# Substitutions in a minibinder against a Sphingobacteriales anti-sigma factor antagonist

The surface covered by the binder is a mostly helical patch, bordered by short loops, on the anti-sigma factor antagonist of Sphingobacteriales bacterium UPWRP_1. Leucines and isoleucines lie there among serines, threonines, amides and basic side chains. The binder is a helical miniprotein of 73 residues.

Target sequence: MQLQLKNLNNTTALMHLHGSLIEQYHLPDVLTKVASNTTPQTINFIIDLQHITGINSSGLNLLLQVLTKTRNAGGETILINLPPTLHNLLIVTKLNSIFTIAHSLEQAIEMLGQTTHIQ

Starting binder: MDISIEDLKKFLRDLFEILVEEEGVDPYEVRDLFKSIERIEKAEDDDDDTIEAILEIFSRLVELFIRRRRRRR

Predicted complex (target, then binder):
Amino acid sequence: MQLQLKNLNNTTALMHLHGSLIEQYHLPDVLTKVASNTTPQTINFIIDLQHITGINSSGLNLLLQVLTKTRNAGGETILINLPPTLHNLLIVTKLNSIFTIAHSLEQAIEMLGQTTHIQ
Amino acid sequence: MDISIEDLKKFLRDLFEILVEEEGVDPYEVRDLFKSIERIEKAEDDDDDTIEAILEIFSRLVELFIRRRRRRR
């Protein structure tokens, strides 16, 4: 699994996840990369799942850890571009009531009430 | 959609552990939920009753996550 992180503004980061959330990964390494590329003002995360091909309990744990961190900071975690398999998993487990889901990056920015100049 | 019953059992166990370890829920408070998880893990048959029990346990876990979020706000 590969992770790319971009700061959209002072309070919001965009996270791109690539590959498979089925594979083993080191959660501390992911959290360290997030902390190294964000600030204490970064309270909102938009997570792009377009290129995720599968998920297991380890991948779900990553999403829940990010949600917990943003919730503790008073922000929001928004999932975008969910593959149908992942979306069905969230529905079956009723986790769709915990995560905020948007269709696109533009919708997620609007839901956060933010104005960004994206071209 | 190809989510196996064993995958759901694993997700259920892992979500329970996150709730206890990361969200700080008292394990005694959710003791009955833990016992229910053990029962479905020991089930030899993945019949309709077992699937229903799994989904009920997920519903209970989701409710607990929502309550934890509201208390922290």

All structures here are models, and every effect on binding is predicted from their interfaces rather than measured. Each round alters the running best and is compared with it. The first running best is the starting design, which has no reliable placement on the target.

## Round 1: I3T/F65I

I3T/F65I ranks lower than the starting design. It puts a small polar side chain in the binder's N-terminal loop and replaces an aromatic ring in helix 3 with a branched aliphatic group. Neither design docks reliably, so contacts cannot explain the difference, and the pair is dropped.

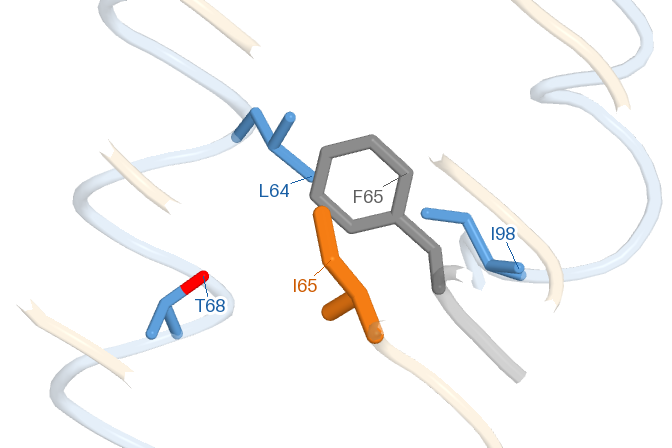
F65I near target Leu64, Thr68 and Ile98, with the old side chain gray, the new one orange and target residues blue, as in all close-ups. Throughout, dashed lines are the polar contacts of just the one model drawn; the text counts only contacts that most of the models share.

## Round 2: F65M

F65M is disfavored by the calculation. Methionine keeps binder position 65 hydrophobic but exchanges a rigid ring for a flexible chain. The placement remains uncertain, leaving no interaction to blame, and phenylalanine stays.

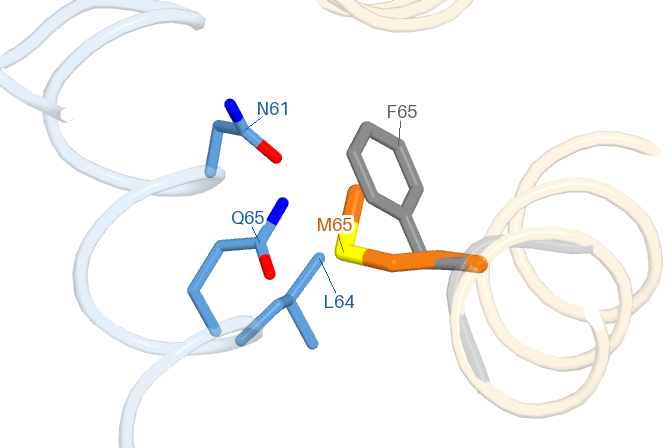
F65M with target Asn61, Leu64 and Gln65, the old binder superposed on the new pose.

## Round 3: I3M

I3M is predicted to impair binding. The binder's N-terminal loop receives a longer, unbranched side chain of similar hydrophobicity. Again there is no dependable complex to interpret, and the starting design remains the running best.

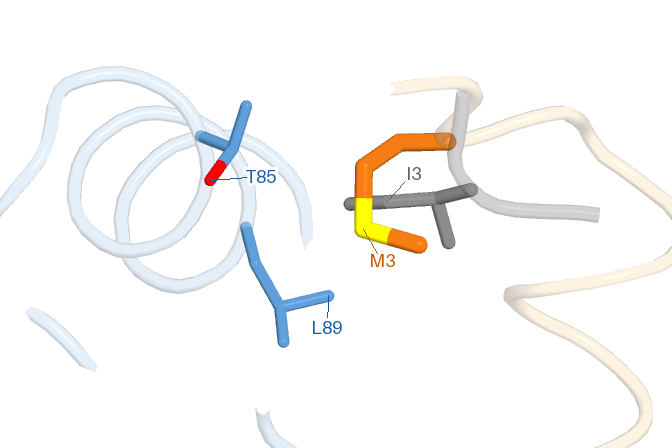
I3M beside target Thr85 and Leu89.

## Round 4: I66K

I66K ranks far higher. The binder now takes a defined position, with Lys66 of helix 3 resting against target Ser97 and Ile98. Lysine may suit this partly polar spot because its methylene groups can cover isoleucine while its charged tip stays hydrated. With no reliable earlier pose, however, this contact may not be the whole explanation. The variant becomes the running best.

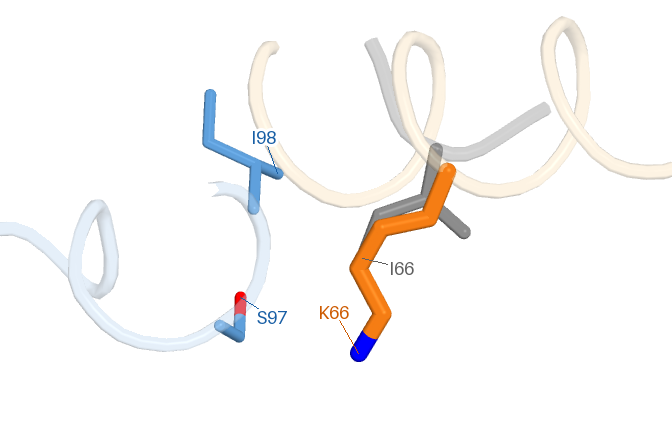
I66K next to target Ser97 and Ile98.

## Round 5: R72D

R72D leaves the ranking about the same. Binder Arg72, at the end of helix 3, hydrogen-bonds to target Asn72, whereas the shorter aspartate finds no lasting partner. Elsewhere, binder Leu55 gains contact with target Thr93. The hydrogen bond appears dispensable or easily offset, but with no gain the substitution is not kept.

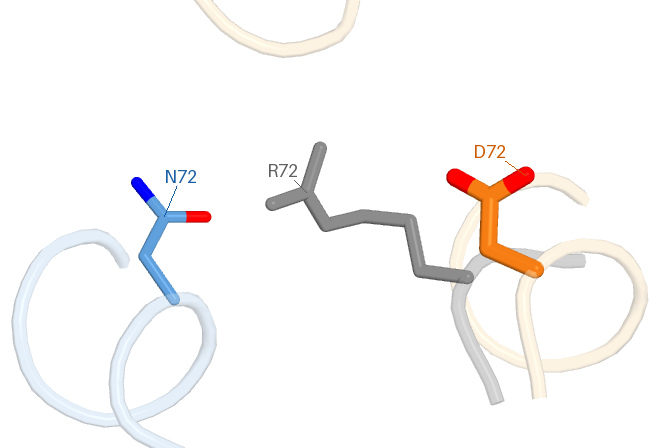
R72D and target Asn72.

## Round 6: D14Q/I18L/V62W/R69E

D14Q/I18L/V62W/R69E is predicted to bind much more weakly, and the binder loses its defined placement. In the running best, helix 1 uses Asp14 to hydrogen-bond to target Asn61 and Ile18 to contact target Leu64. In helix 3, binder Val62 lies against target Lys94 and Leu95, and binder Arg69 sits close to the like-charged target Arg71.

Glutamate could in principle relieve that repulsion, while tryptophan may be too bulky for the valine's place. Neither effect is isolated, and the whole set is discarded.

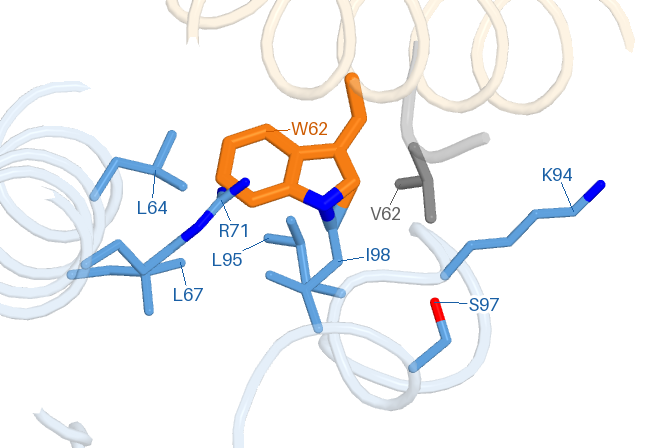
V62W among target Leu64, Leu67, Arg71, Lys94, Leu95, Ser97 and Ile98.

## Round 7: F65H

F65H ranks lower. Binder Phe65 lies against target Leu64, Leu67 and Ile98. Histidine retains Ile98 and adds a hydrogen bond to target Arg71, but leaves both leucines. In this design the new bond apparently does not repay the lost nonpolar packing, and Phe65 is retained.

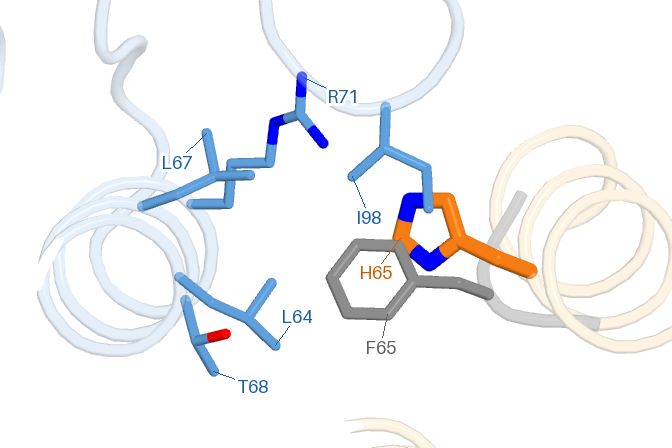
F65H with target Leu64, Leu67, Thr68, Arg71 and Ile98.

## Round 8: F11H/E23Q

F11H/E23Q is strongly disfavored by the calculation, and the variant no longer docks reliably. Binder Phe11, in helix 1, nestles among target Leu60, Asn61, Leu64 and Leu95, whereas binder Glu23 only grazes target Thr68 and Asn72. A polar imidazole among leucines is the likelier cause, although the pairing cannot establish that. Neither substitution is carried forward.

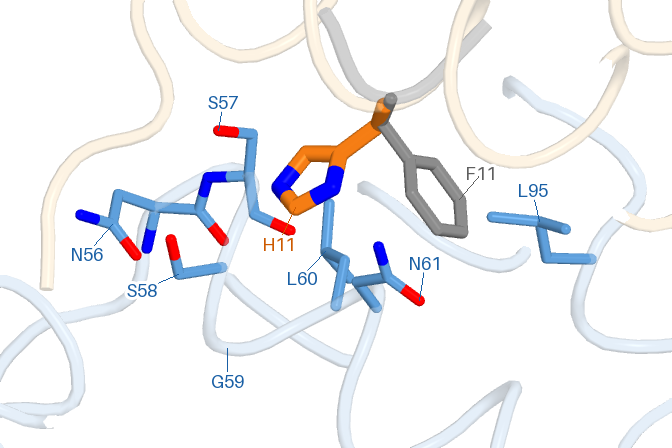
F11H near target Asn56, Ser57, Leu60, Asn61 and Leu95, the variant superposed on the earlier pose.

## Round 9: L8F/K10A/I18T/V62Y

L8F/K10A/I18T/V62Y ranks far lower and yields no trustworthy pose. Beforehand, binder Leu8 skims target Leu89, Lys10 contacts target Ser57, Ile18 meets target Leu64, and Val62 sits against target Lys94 and Leu95. The set enlarges two side chains, truncates another and makes position 18 more polar. As in round 6, binder positions 18 and 62 both change, so crowding or lost packing there is plausible but unproven. The running best is unchanged.

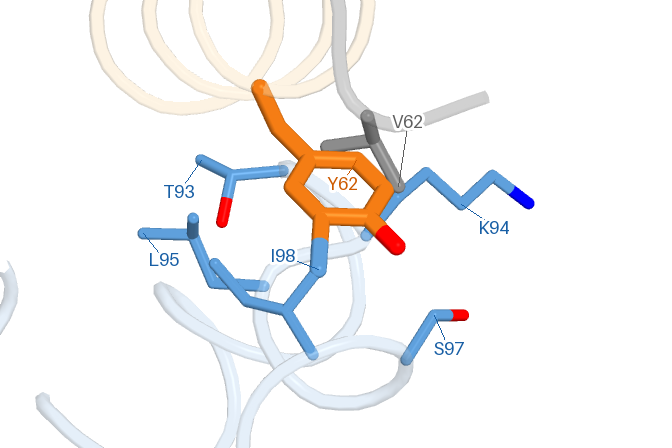
V62Y beside target Thr93, Lys94, Leu95, Ser97 and Ile98.

## Round 10: F11Q

F11Q is predicted to impair binding severely. This substitution alone costs the binder its settled position. Glutamine offers a polar amide where the phenyl ring lay among target Leu60, Asn61, Leu64 and Leu95. Together with round 8, this suggests that the pocket needs a large nonpolar side chain, and binder Phe11 stays.

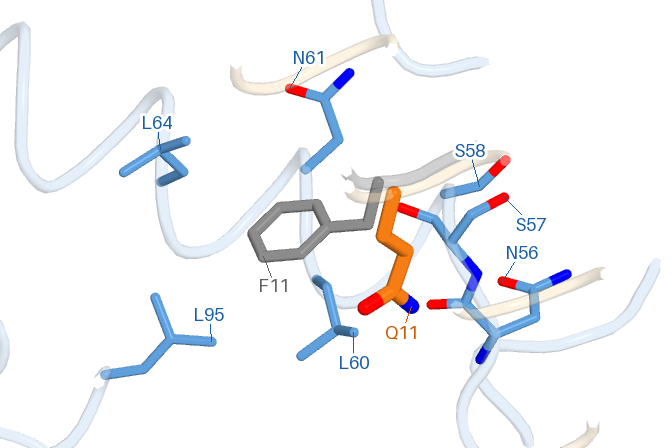
F11Q with target Asn56, Ser57, Leu60, Asn61, Leu64 and Leu95, the variant superposed on the earlier pose.

## Round 11: D7N/S59D

D7N/S59D is predicted to bind far more weakly, again without a reliable placement. Binder Asp7, in helix 1, had rested on target Asn56 and Ser57, and binder Ser59, in helix 3, had brushed target Thr93 and Lys94. One carboxylate is removed and another introduced, and the nearby lysine does not rescue the pair. The contacts do not show which change is responsible, and both are dropped.

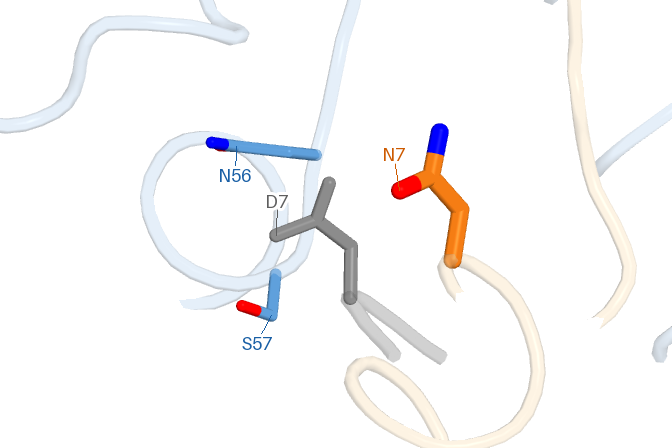
D7N next to target Asn56 and Ser57.

## Round 12: L15F/R69W

L15F/R69W is strongly favored by the calculation. In helix 1, Phe15 keeps the leucine's contact with target Leu64. In helix 3, Trp69 replaces an arginine that faced the like charge of target Arg71. It lies across target Thr68, Arg71 and Asn72, hydrogen-bonding to the Arg71 backbone and to Asn72.

Other binder rings also gain contacts: Phe11 with target Ser57, Phe58 with target Leu95 and Phe65 with target Thr68. Binder Asp7 loses its packing against target Ser57. Replacing repulsion with a broad, neutral ring is a plausible source of the gain, but Phe15 may contribute as well. Both enter the running best.

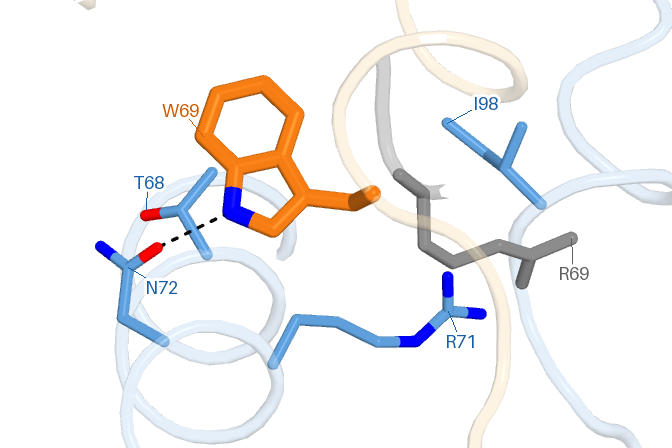
R69W with target Thr68, Arg71, Asn72 and Ile98.

## Round 13: L8D

L8D ranks much lower. Binder Leu8 has only slight contact with target Leu89, and aspartate makes no steady contact at all. The damage appears elsewhere, as binder Ile3, Phe11 and Phe58 separate from target Leu60, Leu64 and Leu95, respectively.

The gains do not compensate: binder Phe15 reaches target Leu95, binder Glu23 forms a salt bridge with target Arg71, and binder Arg72 hydrogen-bonds to target Asn72. Leu8 probably supports the binder's own hydrophobic packing, which a charge would disturb, and it is retained.

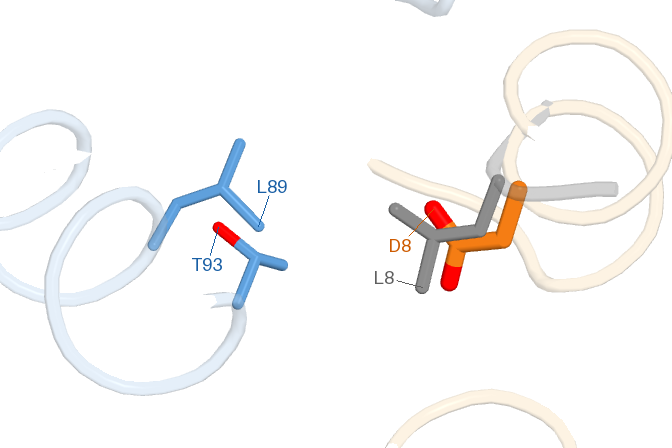
L8D near target Leu89 and Thr93.

## Round 14: D2N

D2N makes no appreciable difference to predicted binding. Both aspartate and asparagine in the binder's N-terminal loop merely graze target Ile55, while binder Lys10 picks up contact with target Ser57. Charge seems to matter little at this peripheral position, and the variant is not adopted.

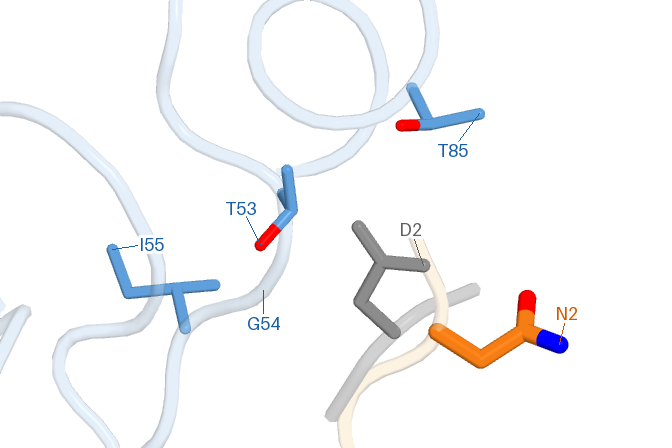
D2N with target Thr53, Gly54, Ile55 and Thr85.

## Round 15: E21Q

E21Q ranks about level with the running best. Neither side chain at this helix 1 position engages the target, which fits the neutral result. Binder Phe15 gains contact with target Leu95 without a clear benefit, and Glu21 stays.

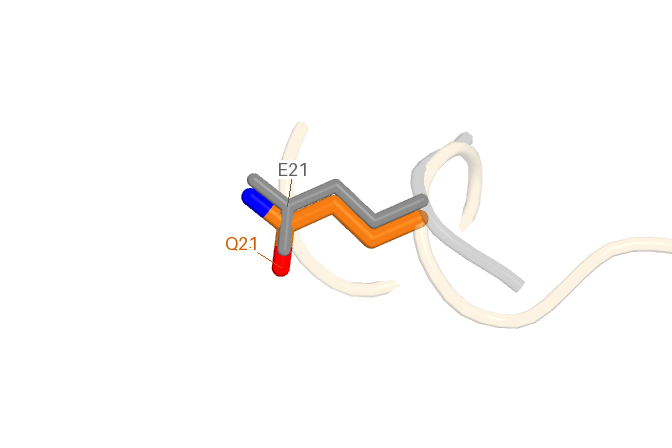
E21Q, with no target residue close enough to be drawn.

## Round 16: D14A/I18V

D14A/I18V is predicted to impair binding greatly. Binder Ala14 cannot make the aspartate's hydrogen bond to target Asn61 and instead contacts target Ser57. Binder Val18 keeps target Leu64 and adds Asn61.

Helix 1 seems to shift. Binder Phe11 gains target Ile55 and Asn56, and Phe15 gains target Leu95, but binder Ile3 leaves target Asn56 and Leu60, and Asp7 also leaves Asn56. The lost hydrogen bond and the smaller side chains may together unseat the binder's N-terminal end. Their shares cannot be separated, and neither substitution is kept.

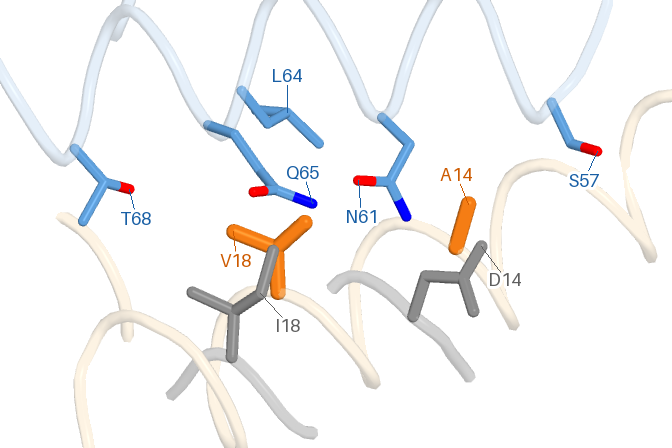
D14A/I18V with target Ser57, Asn61, Leu64, Gln65 and Thr68.

## Round 17: K10E/F65E

K10E/F65E leaves predicted binding essentially unchanged. Binder Glu10 hydrogen-bonds to target Ser57, which the lysine only skims. Binder Glu65 gives up the phenyl ring's contacts with target Leu64, Leu67 and Thr68, but keeps Ile98 and forms a salt bridge with target Arg71. Binder Ile18 and Val62 gain target Gln65 and Ile98, respectively, and binder Glu23 hydrogen-bonds to target Thr68.

These gains may balance the lost packing, so a ring at binder position 65 is not indispensable in this context. The running best stands.

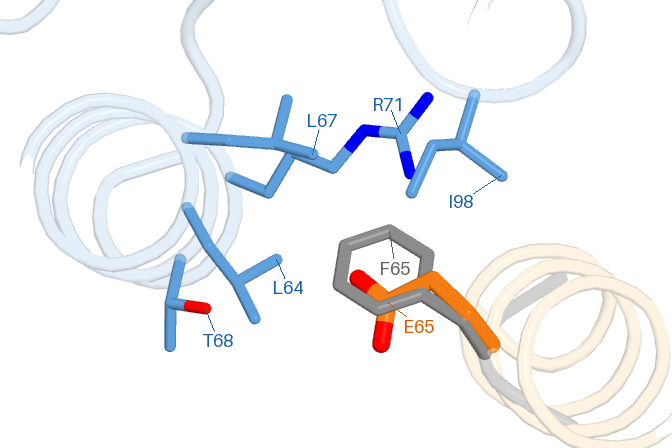
F65E among target Leu64, Leu67, Thr68, Arg71 and Ile98.

## Round 18: M1S/D2N/F16L/S59A

M1S/D2N/F16L/S59A is predicted to bind more tightly. Binder Ser1 and Asn2 both lightly touch target Thr53, Gly54 and Ile55, where Met1 had no steady contact and Asp2 grazed only Ile55. Position 16 in helix 1 stays out of the interface. Binder Ala59 keeps the serine's packing against target Lys94 but loses its hydrogen bond to that residue.

Elsewhere, binder Asp7 gains a hydrogen bond to the target Ser57 backbone, Phe15 meets target Leu95 and Ile18 meets target Gln65, while Trp69 loses its packing on target Asn72. Alanine's helix preference or a better-seated N-terminus could help, but the contacts single out no cause, and D2N alone was neutral. The whole set is kept.

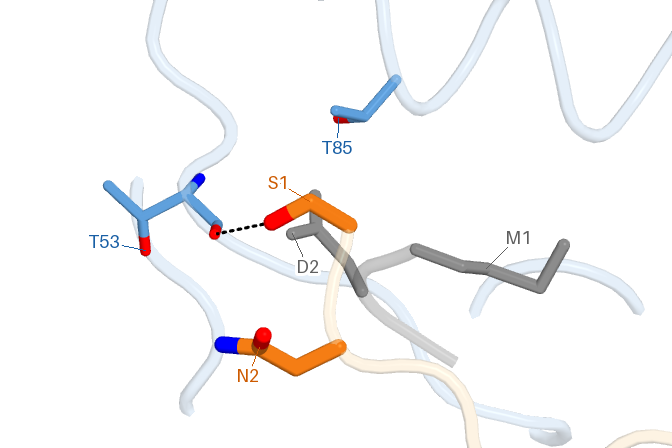
M1S/D2N near target Thr53 and Thr85, the old binder superposed on the new pose.

## The final design and what the target favors

The best design overall comes from round 18 and carries M1S/D2N/L15F/F16L/S59A/I66K/R69W. It ranks far higher than the start and has a confidently modelled interface.

Final binder: SNISIEDLKKFLRDFLEILVEEEGVDPYEVRDLFKSIERIEKAEDDDDDTIEAILEIFARLVELFKRRWRRRR

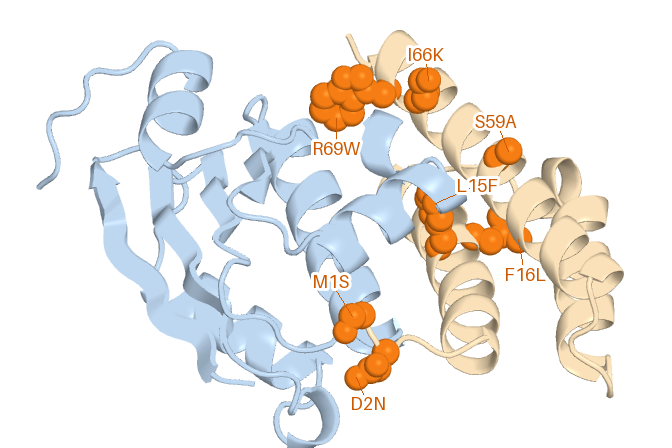
The final complex, with the target pale blue, the binder pale orange and side chains that differ from the start as orange spheres.

The predictions favor nonpolar cover over target Leu60, Leu64 and Leu95. Binder Phe11 has the clearest support, and Ile3, Phe15, Ile18, Phe58 and Val62 surround it in the model. Binder Phe65 extends this cover to target Leu67, Thr68 and Ile98. It outranks methionine and histidine, although glutamate paired with K10E is tolerated.

At the margins, the calculation favors lysine at binder position 66, against target Ser97 and Ile98. It also favors tryptophan at 69, against target Arg71, at least together with Phe15. Binder Asp7 and Asp14 provide hydrogen bonds to the target Ser57 backbone and Asn61, and changes to either occur only in much lower-ranking combinations. Charge at binder positions 2, 21 and 72 matters little.

The predictions argue against a polar side chain at binder position 11 or an aspartate at 8 and, less certainly, against bulky rings at 62 or smaller side chains at 14 and 18. They favor preserving the hydrophobic center, since a new hydrogen bond or salt bridge does not reliably repay packing lost there.